# Mutating a minibinder against a DUF2093 domain-containing protein

The site on this DUF2093 domain-containing protein mixes strand, helix and loop, with nonpolar side chains lying among charged ones. The chemical problem is to cover the greasy surface without stripping water from polar groups that are then left with no partner.

Target sequence: MNRFEGGGNRLAVIEYLDGDFRIVQTGSHVLCAVTGKTIPLDELRYWSVARQEAYVDAAASLEAERKAGDLPASVGL

Starting minibinder: SEKLLKNGYRLIIIRRKEKGGVSYDIIIEREKNGEYEIISIVYASFDEKTISEEEREAFEEFVSILAEFADEVEFINQ

Predicted starting complex, target first:
């Protein structure tokens, strides 16, 4: 079995936790919930525990909070 | 308005030193029926040695925007 090849082009399944994450199924990347961009696991820096979502950057994280209705509409102006 | 309206949310920001970087838990709570309940926990982590200036500025803006409109902000440095 070639575990390395299985991880090279496969979507990881991640459980996002407060302060860390747990790999449920190995893979090379996840997708940004806002932009759809690929996020390699070694570049995964932003996620929401409550929504179980990953974000490619800080801007995507902010947009996710805004869309969820968690923040006043004026935030980000 | 001359009096600030409550926006109904608060932040708890926990900064941790990590191997080669720093991580943040950003806990967002919303007021409901006189109590705060957690509605989001955002984790952000980056390697300070490799983070670009553009990425750092975006992160700082993200935190600043959240903090500006929060009714309360608690910062915990670990």
């Amino acid at each position: 079995m070639n575990r390395f090849e299985g991880g090279g082009n496969r979507l990881a399944v991640i459980e996002y936790l407060d302060g860390d994450f747990r790999i449920v199924q190995t893979g090379s990347h996840v997708l940004c919930a806002v932009t759809g961009k690929t996020i390699p696991l070694d570049e995964l820096r932003y996620w929401s525990v409550a929504r179980q979502e990953a974000y490619v950057d800080a801007a995507a994280s902010l947009e996710a909070e805004r869309k969820a209705g968690d923040l006043p509409a004026s935030v980000g102006l | 308005s001359e009096k600030l309206l409550k926006n109904g949310y608060r932040l708890i920001i926990i900064r941790r030193k990590e191997k080669g970087g720093v991580s943040y838990d950003i806990i967002i709570e919303r007021e409901k029926n006189g109590e705060y309940e957690i509605i989001s926990i955002v984790y952000a982590s980056f390697d300070e040695k490799t983070i670009s200036e553009e990425e750092r500025e975006a992160f700082e803006e993200f935190v600043s925007i959240l903090a500006e409109f929060a009714d309360e902000v608690e910062f915990i440095n670990q």

All structures and binding outcomes here come from computation, and none has been measured.

## 1. F62M

Binder Phe62, in the helix, becomes methionine. The starting design cannot be placed reliably on the target, so the ring's contacts are unknown. Predicted binding is improved, and this variant becomes the working design. Met62 rests against target Ala58 and Leu62, where a flexible chain may fit more easily than a rigid ring.

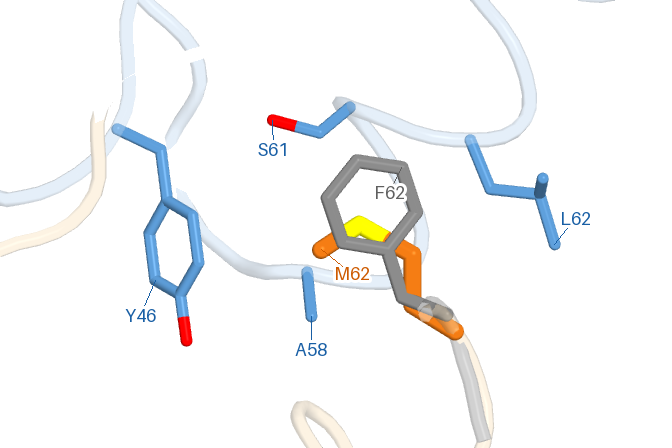
F62M beside target Tyr46, Ala58, Ser61 and Leu62, with the old side chain gray, the new one orange and target residues blue. Here and below, any dashes link polar atoms that lie close in one sampled model; the text goes by what most predictions agree on, which may be fewer bonds.

## 2. Y9P

Binder Tyr9, on the first strand, lies against target Leu71 and Pro72. Proline here is predicted to be tolerated, without gain, and is not kept. It only grazes target Asp70, and binder Asn7 leaves target Pro72. These loop contacts appear dispensable in this design.

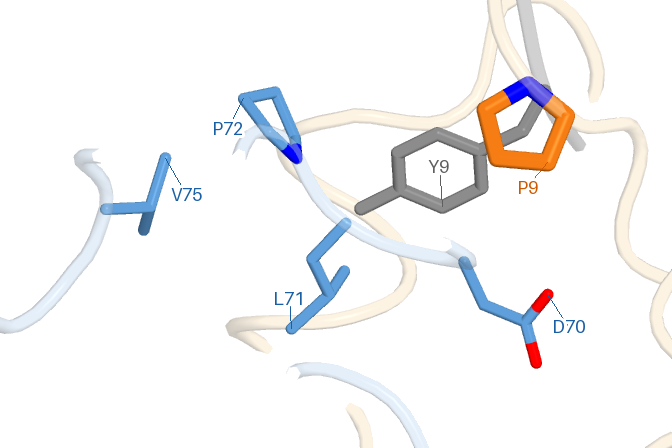
Y9P with target Asp70, Leu71, Pro72 and Val75.

## 3. S23L

Binder Ser23, on the second strand, has no consistent target partner. The leucine variant ranks far higher and is carried forward. Leu23 reaches target Gly19 and Trp47, probably covering nonpolar surface that serine leaves open. Elsewhere, binder Ser40 gains packing and a hydrogen bond with target Asp70, and binder Tyr43 hydrogen-bonds to target Asp18.

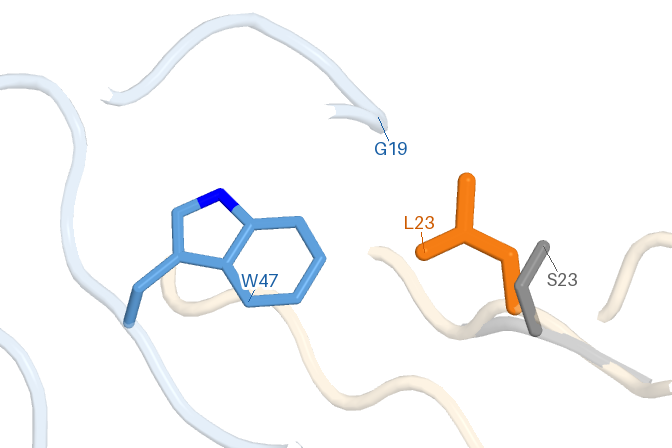
S23L with target Gly19 and Trp47.

## 4. V42M

Methionine replaces binder Val42, which touches target Glu65 from the third strand. Predicted binding is essentially unchanged, so valine stays. Met42 adds target Ser61, but binder Ser40 loses its hydrogen bond to target Asp70, and binder Phe69 trades target Pro72 for Ser74. The gains and losses may cancel.

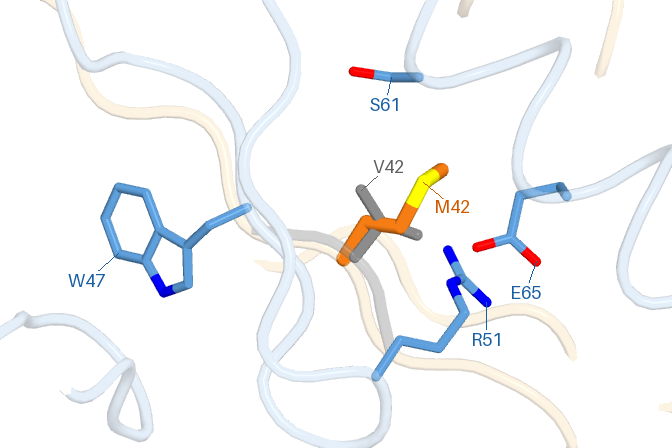
V42M with target Trp47, Arg51, Ser61 and Glu65.

## 5. S45P

Binder Ser45, on the third strand, forms a backbone hydrogen bond with target Arg45 and contacts Trp47. Proline is predicted to be severely damaging and is discarded. Pro45 touches Arg45 without that bond. Binder Leu23 and Ser40 lose target Trp47 and Asp70 respectively, and new contacts elsewhere do not compensate. With a constrained backbone and no amide hydrogen, proline likely disrupts the strand pairing.

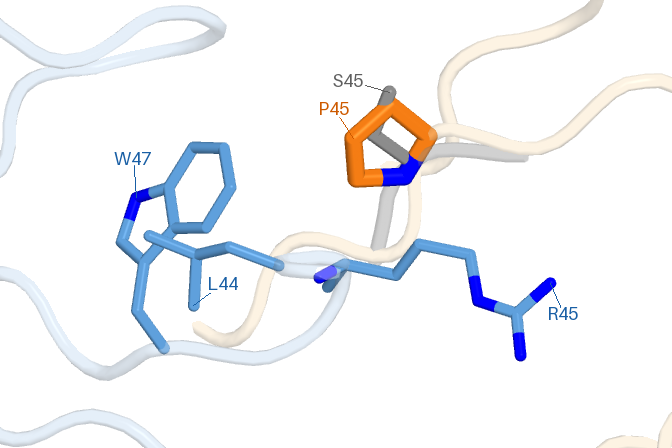
S45P with target Leu44, Arg45 and Trp47.

## 6. Y9R

Binder Tyr9, still against target Leu71 and Pro72, becomes arginine. The variant scores about level with the working design and is not adopted. Arg9 contacts target Asp70 and hydrogen-bonds to the backbone of Gly69 and Asp70, apparently an even exchange for the ring's packing.

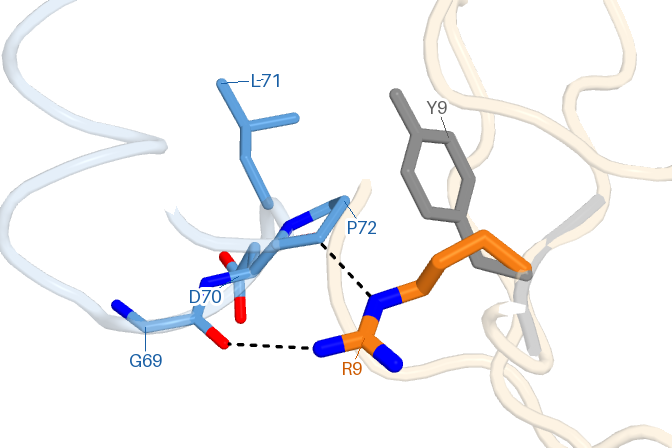
Y9R with target Gly69, Asp70, Leu71 and Pro72.

## 7. F69I

Binder Phe69, in the helix, covers target Pro72 and Val75. Isoleucine is expected to reduce affinity, so phenylalanine remains. Ile69 meets target Leu71 and Pro72 but misses Val75. Target Asp70 gains a backbone hydrogen bond from binder Tyr9 while losing binder Ser40. The shorter, branched chain may seat this target loop differently.

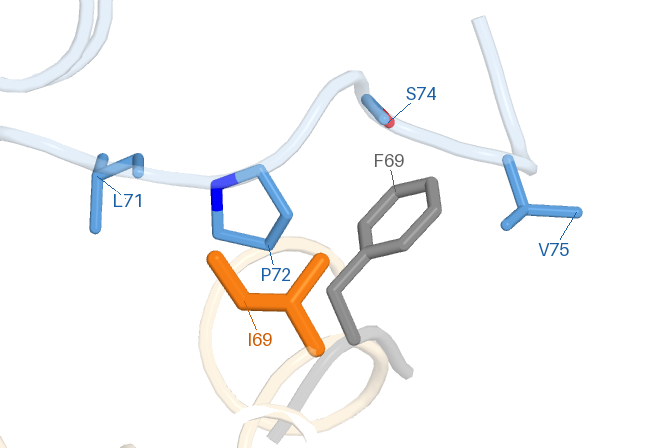
F69I with target Leu71, Pro72, Ser74 and Val75.

## 8. S40F

Binder Ser40, on the third strand, hydrogen-bonds to target Glu65 and Asp70. With phenylalanine there, the variant scores far below the working design and is dropped. The ring presses against target Glu65 and Leu71, while binder Asn7 and Ile28 lose contacts. The likely cost is putting nonpolar bulk where a small hydroxyl served the acidic residues.

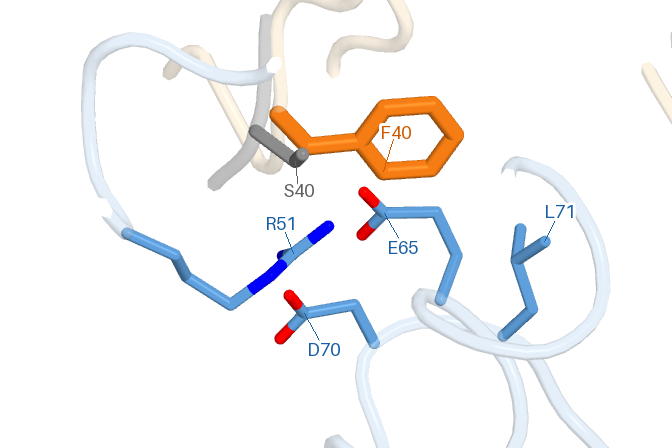
S40F with target Arg51, Glu65, Asp70 and Leu71.

## 9. D25E

Binder Asp25, a second-strand residue with no lasting target contact, is lengthened to glutamate. The mutation is predicted to be advantageous and joins the working design. Glu25 also lacks a stable partner, so contacts do not explain the gain. Glutamate's greater compatibility with strands is one possibility.

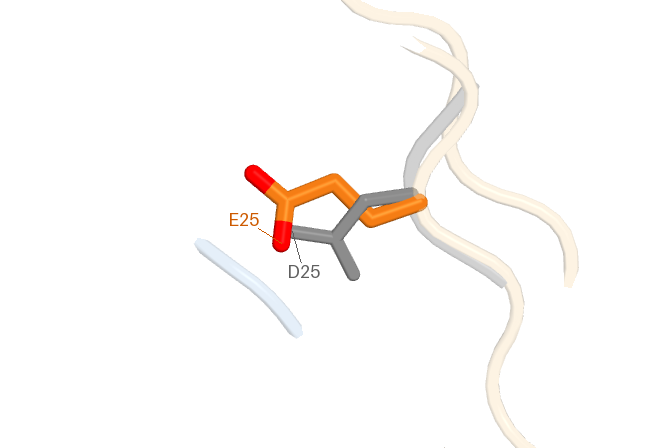
D25E, with no target residue near enough to draw.

## 10. I28V

Binder Ile28, on the second strand, leans on target Glu65. Shortening it to valine sharply reduces predicted binding, and isoleucine is retained. Val28 scarcely reaches Glu65. Binder Ile39 and Ser40 lose target Asp70, which forms a salt bridge with binder Arg30 instead. Isoleucine's extra carbon may support the surrounding packing in a way the new charge pair cannot replace.

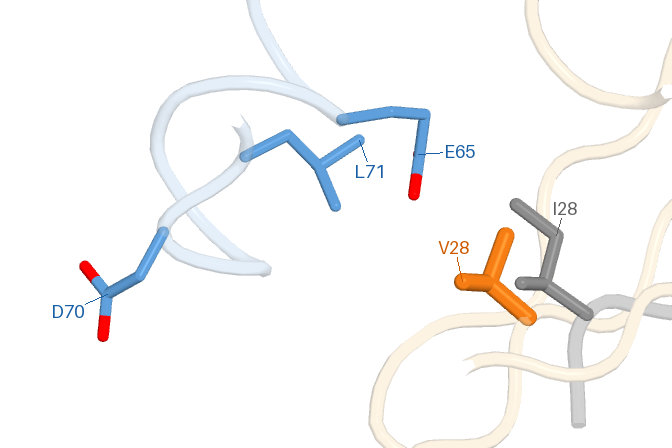
I28V with target Glu65, Asp70 and Leu71.

## 11. F46A

Binder Phe46, on the third strand, lies against target Arg45. The alanine variant ranks much lower and is set aside. Ala46 makes only marginal contact with Arg45. Aromatic faces pair well with arginine side chains, and a methyl group probably offers too little surface.

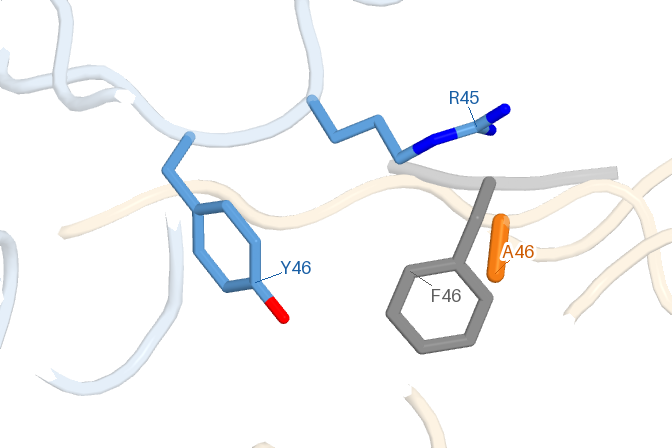
F46A with target Arg45 and Tyr46.

## 12. Y9V

Binder Tyr9 now contacts target Asp70, Leu71 and Pro72 and hydrogen-bonds to the Leu71 backbone. Valine scores below the working design and is not kept. Val9 holds no stable target contact, and binder Ser40 loses its packing against Asp70. Lost reach may matter, but proline was tolerated in an earlier background with hardly any contact, so the explanation is incomplete.

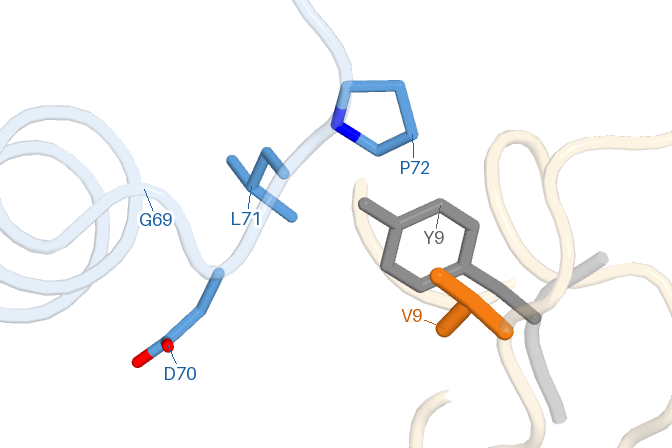
Y9V with target Gly69, Asp70, Leu71 and Pro72.

## 13. Y43M

Binder Tyr43, on the third strand, touches target Asp18, Gly19, Trp47 and Val49, hydrogen-bonds to Asp18 and pairs its backbone with Trp47. Methionine is predicted to be damaging, and tyrosine stays. Met43 keeps the backbone pairing and touches Asp18 and Trp47, but loses the other interactions. Binder Glu25 comes near the like charge of target Asp18, and binder Leu23 and Ser40 lose contacts. Both ring and hydroxyl plausibly contribute.

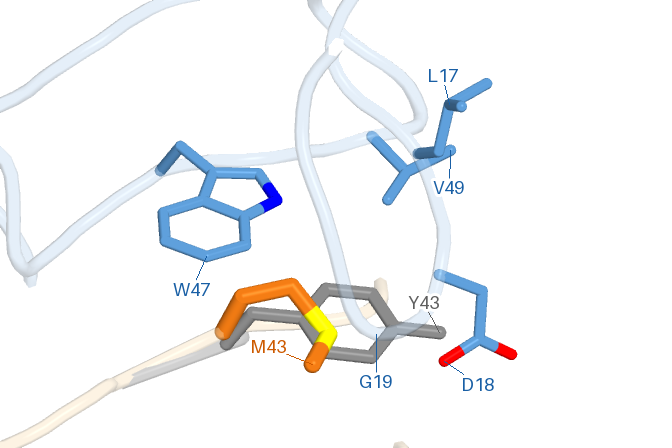
Y43M with target Leu17, Asp18, Gly19, Trp47 and Val49.

## 14. F69L

Leucine replaces binder Phe69, the partner of target Pro72 and Val75. Predicted binding is reduced, leaving the working design as it is. Leu69 keeps both contacts and adds target Leu71, yet target Asp70 again loses binder Ser40 and gains a backbone bond from binder Tyr9. Since isoleucine also ranks lower, the ring's shape seems to matter beyond hydrophobicity.

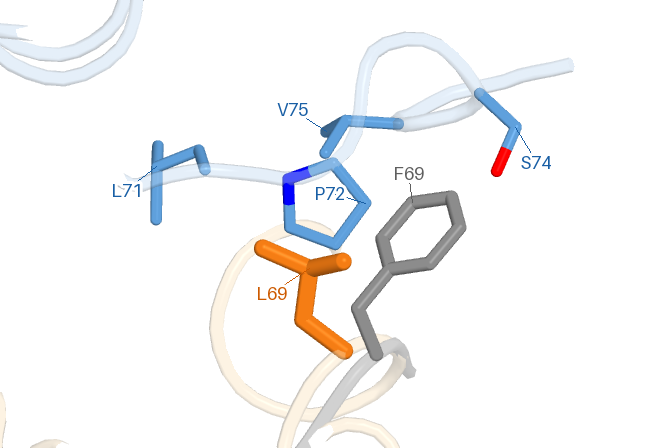
F69L with target Leu71, Pro72, Ser74 and Val75.

## 15. Y43A

Binder Tyr43, spanning target Asp18, Gly19, Trp47 and Val49, is cut back to alanine. This is expected to reduce affinity greatly and is rejected. Ala43 retains only its backbone bond and packing with Trp47. Binder Glu25 again approaches target Asp18, and binder Ser40 loses target Asp70. New hydrogen bonds to the target backbone at Gly19 and Val49 do not compensate. The steeper fall than with methionine suggests that side-chain bulk counts here.

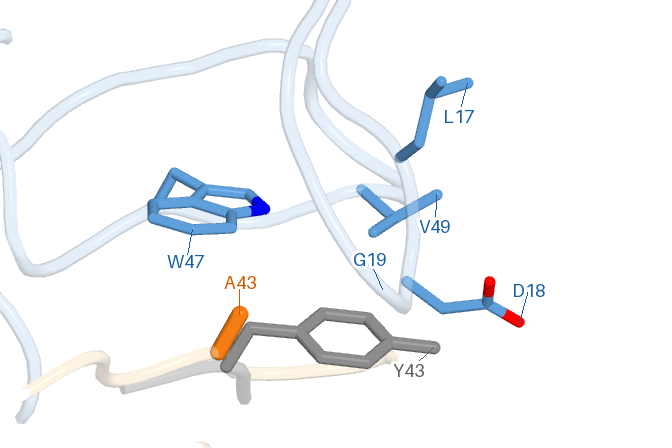
Y43A with target Leu17, Asp18, Gly19, Trp47 and Val49.

## 16. V42M

Binder Val42, against target Glu65, becomes methionine again, now in a binder carrying Glu25. The variant ranks higher and becomes the working design. Met42 reaches target Ser61 and Glu65 as before, but this time binder Ser40 and Phe69 lose nothing, which may let the added packing pay off. The backgrounds differ only by D25E, though contacts do not show how it acts.

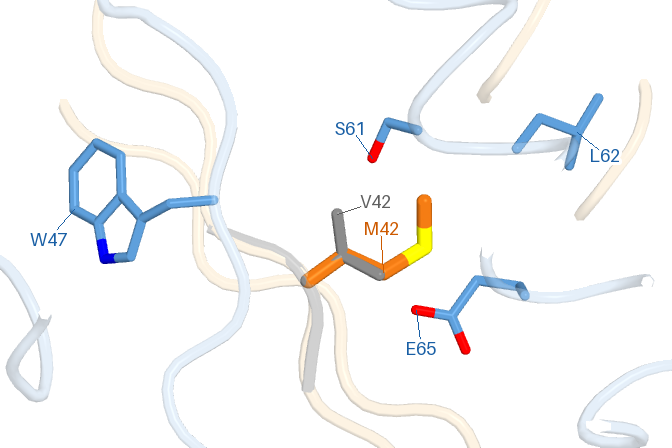
V42M with target Trp47, Ser61, Leu62 and Glu65.

## 17. I51V

Binder Ile51 sits in a loop without persistent target contact. The valine variant scores far below the working design and is discarded. Val51 has no target partner either, but target Asp70 loses binder Ser40 and gains a backbone bond from binder Tyr9. Direct contacts cannot explain the drop, which may reflect altered packing within the binder.

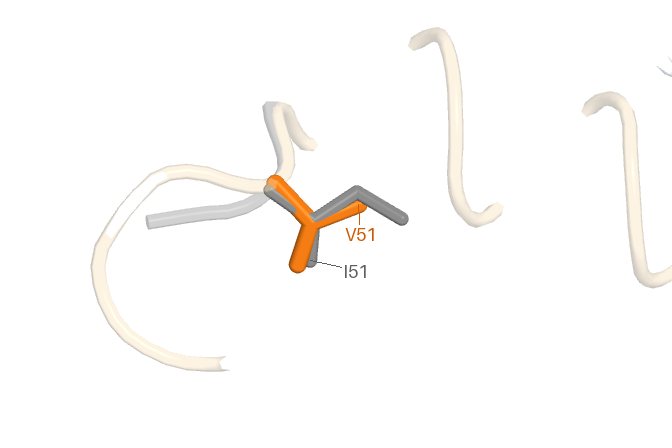
I51V, with no target residue near enough to draw.

## The resulting design

The best design is variant 16, carrying S23L, D25E, V42M and F62M. It ranks far above the start, and its interface is confidently predicted.

Final sequence: SEKLLKNGYRLIIIRRKEKGGVLYEIIIEREKNGEYEIISIMYASFDEKTISEEEREAFEEMVSILAEFADEVEFINQ

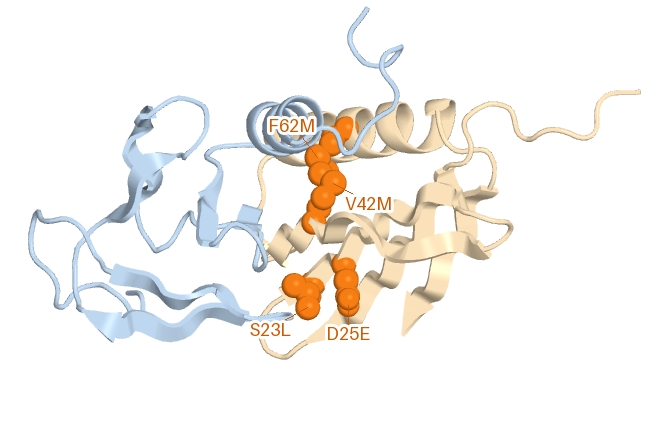
The final complex, with the target pale blue, the binder pale orange and side chains that differ from the start as orange spheres.

## What this target wants from a binder

The predictions favor a binder strand whose backbone, at positions 43 and 45, pairs with target Trp47 and Arg45. Along it, they favor tyrosine at 43 to cover target Trp47 and Val49 and bond to Asp18, phenylalanine at 46 against target Arg45, and a small hydroxyl at 40 for target Glu65 and Asp70. Methionine at 42 extends to target Ser61, with a predicted benefit only once binder Glu25 is present.

Around that strand, the models prefer well-fitted nonpolar side chains: binder Leu23 on target Gly19 and Trp47, binder Ile28 on target Glu65, binder Met62 on target Ala58 and Leu62, and binder Phe69 on target Leu71, Pro72 and Val75. Binder position 9 is more permissive, although valine ranks lower.

In the binder, the predictions disfavor proline at 45, a bulky ring at 40, loss of the aromatics at 43, 46 or 69, and trimming Ile28 or Ile51. Most lower-ranking variants also lose the hydrogen bond from binder Ser40 to target Asp70. One tolerated variant loses it too, so its absence is a warning sign rather than a proven cause.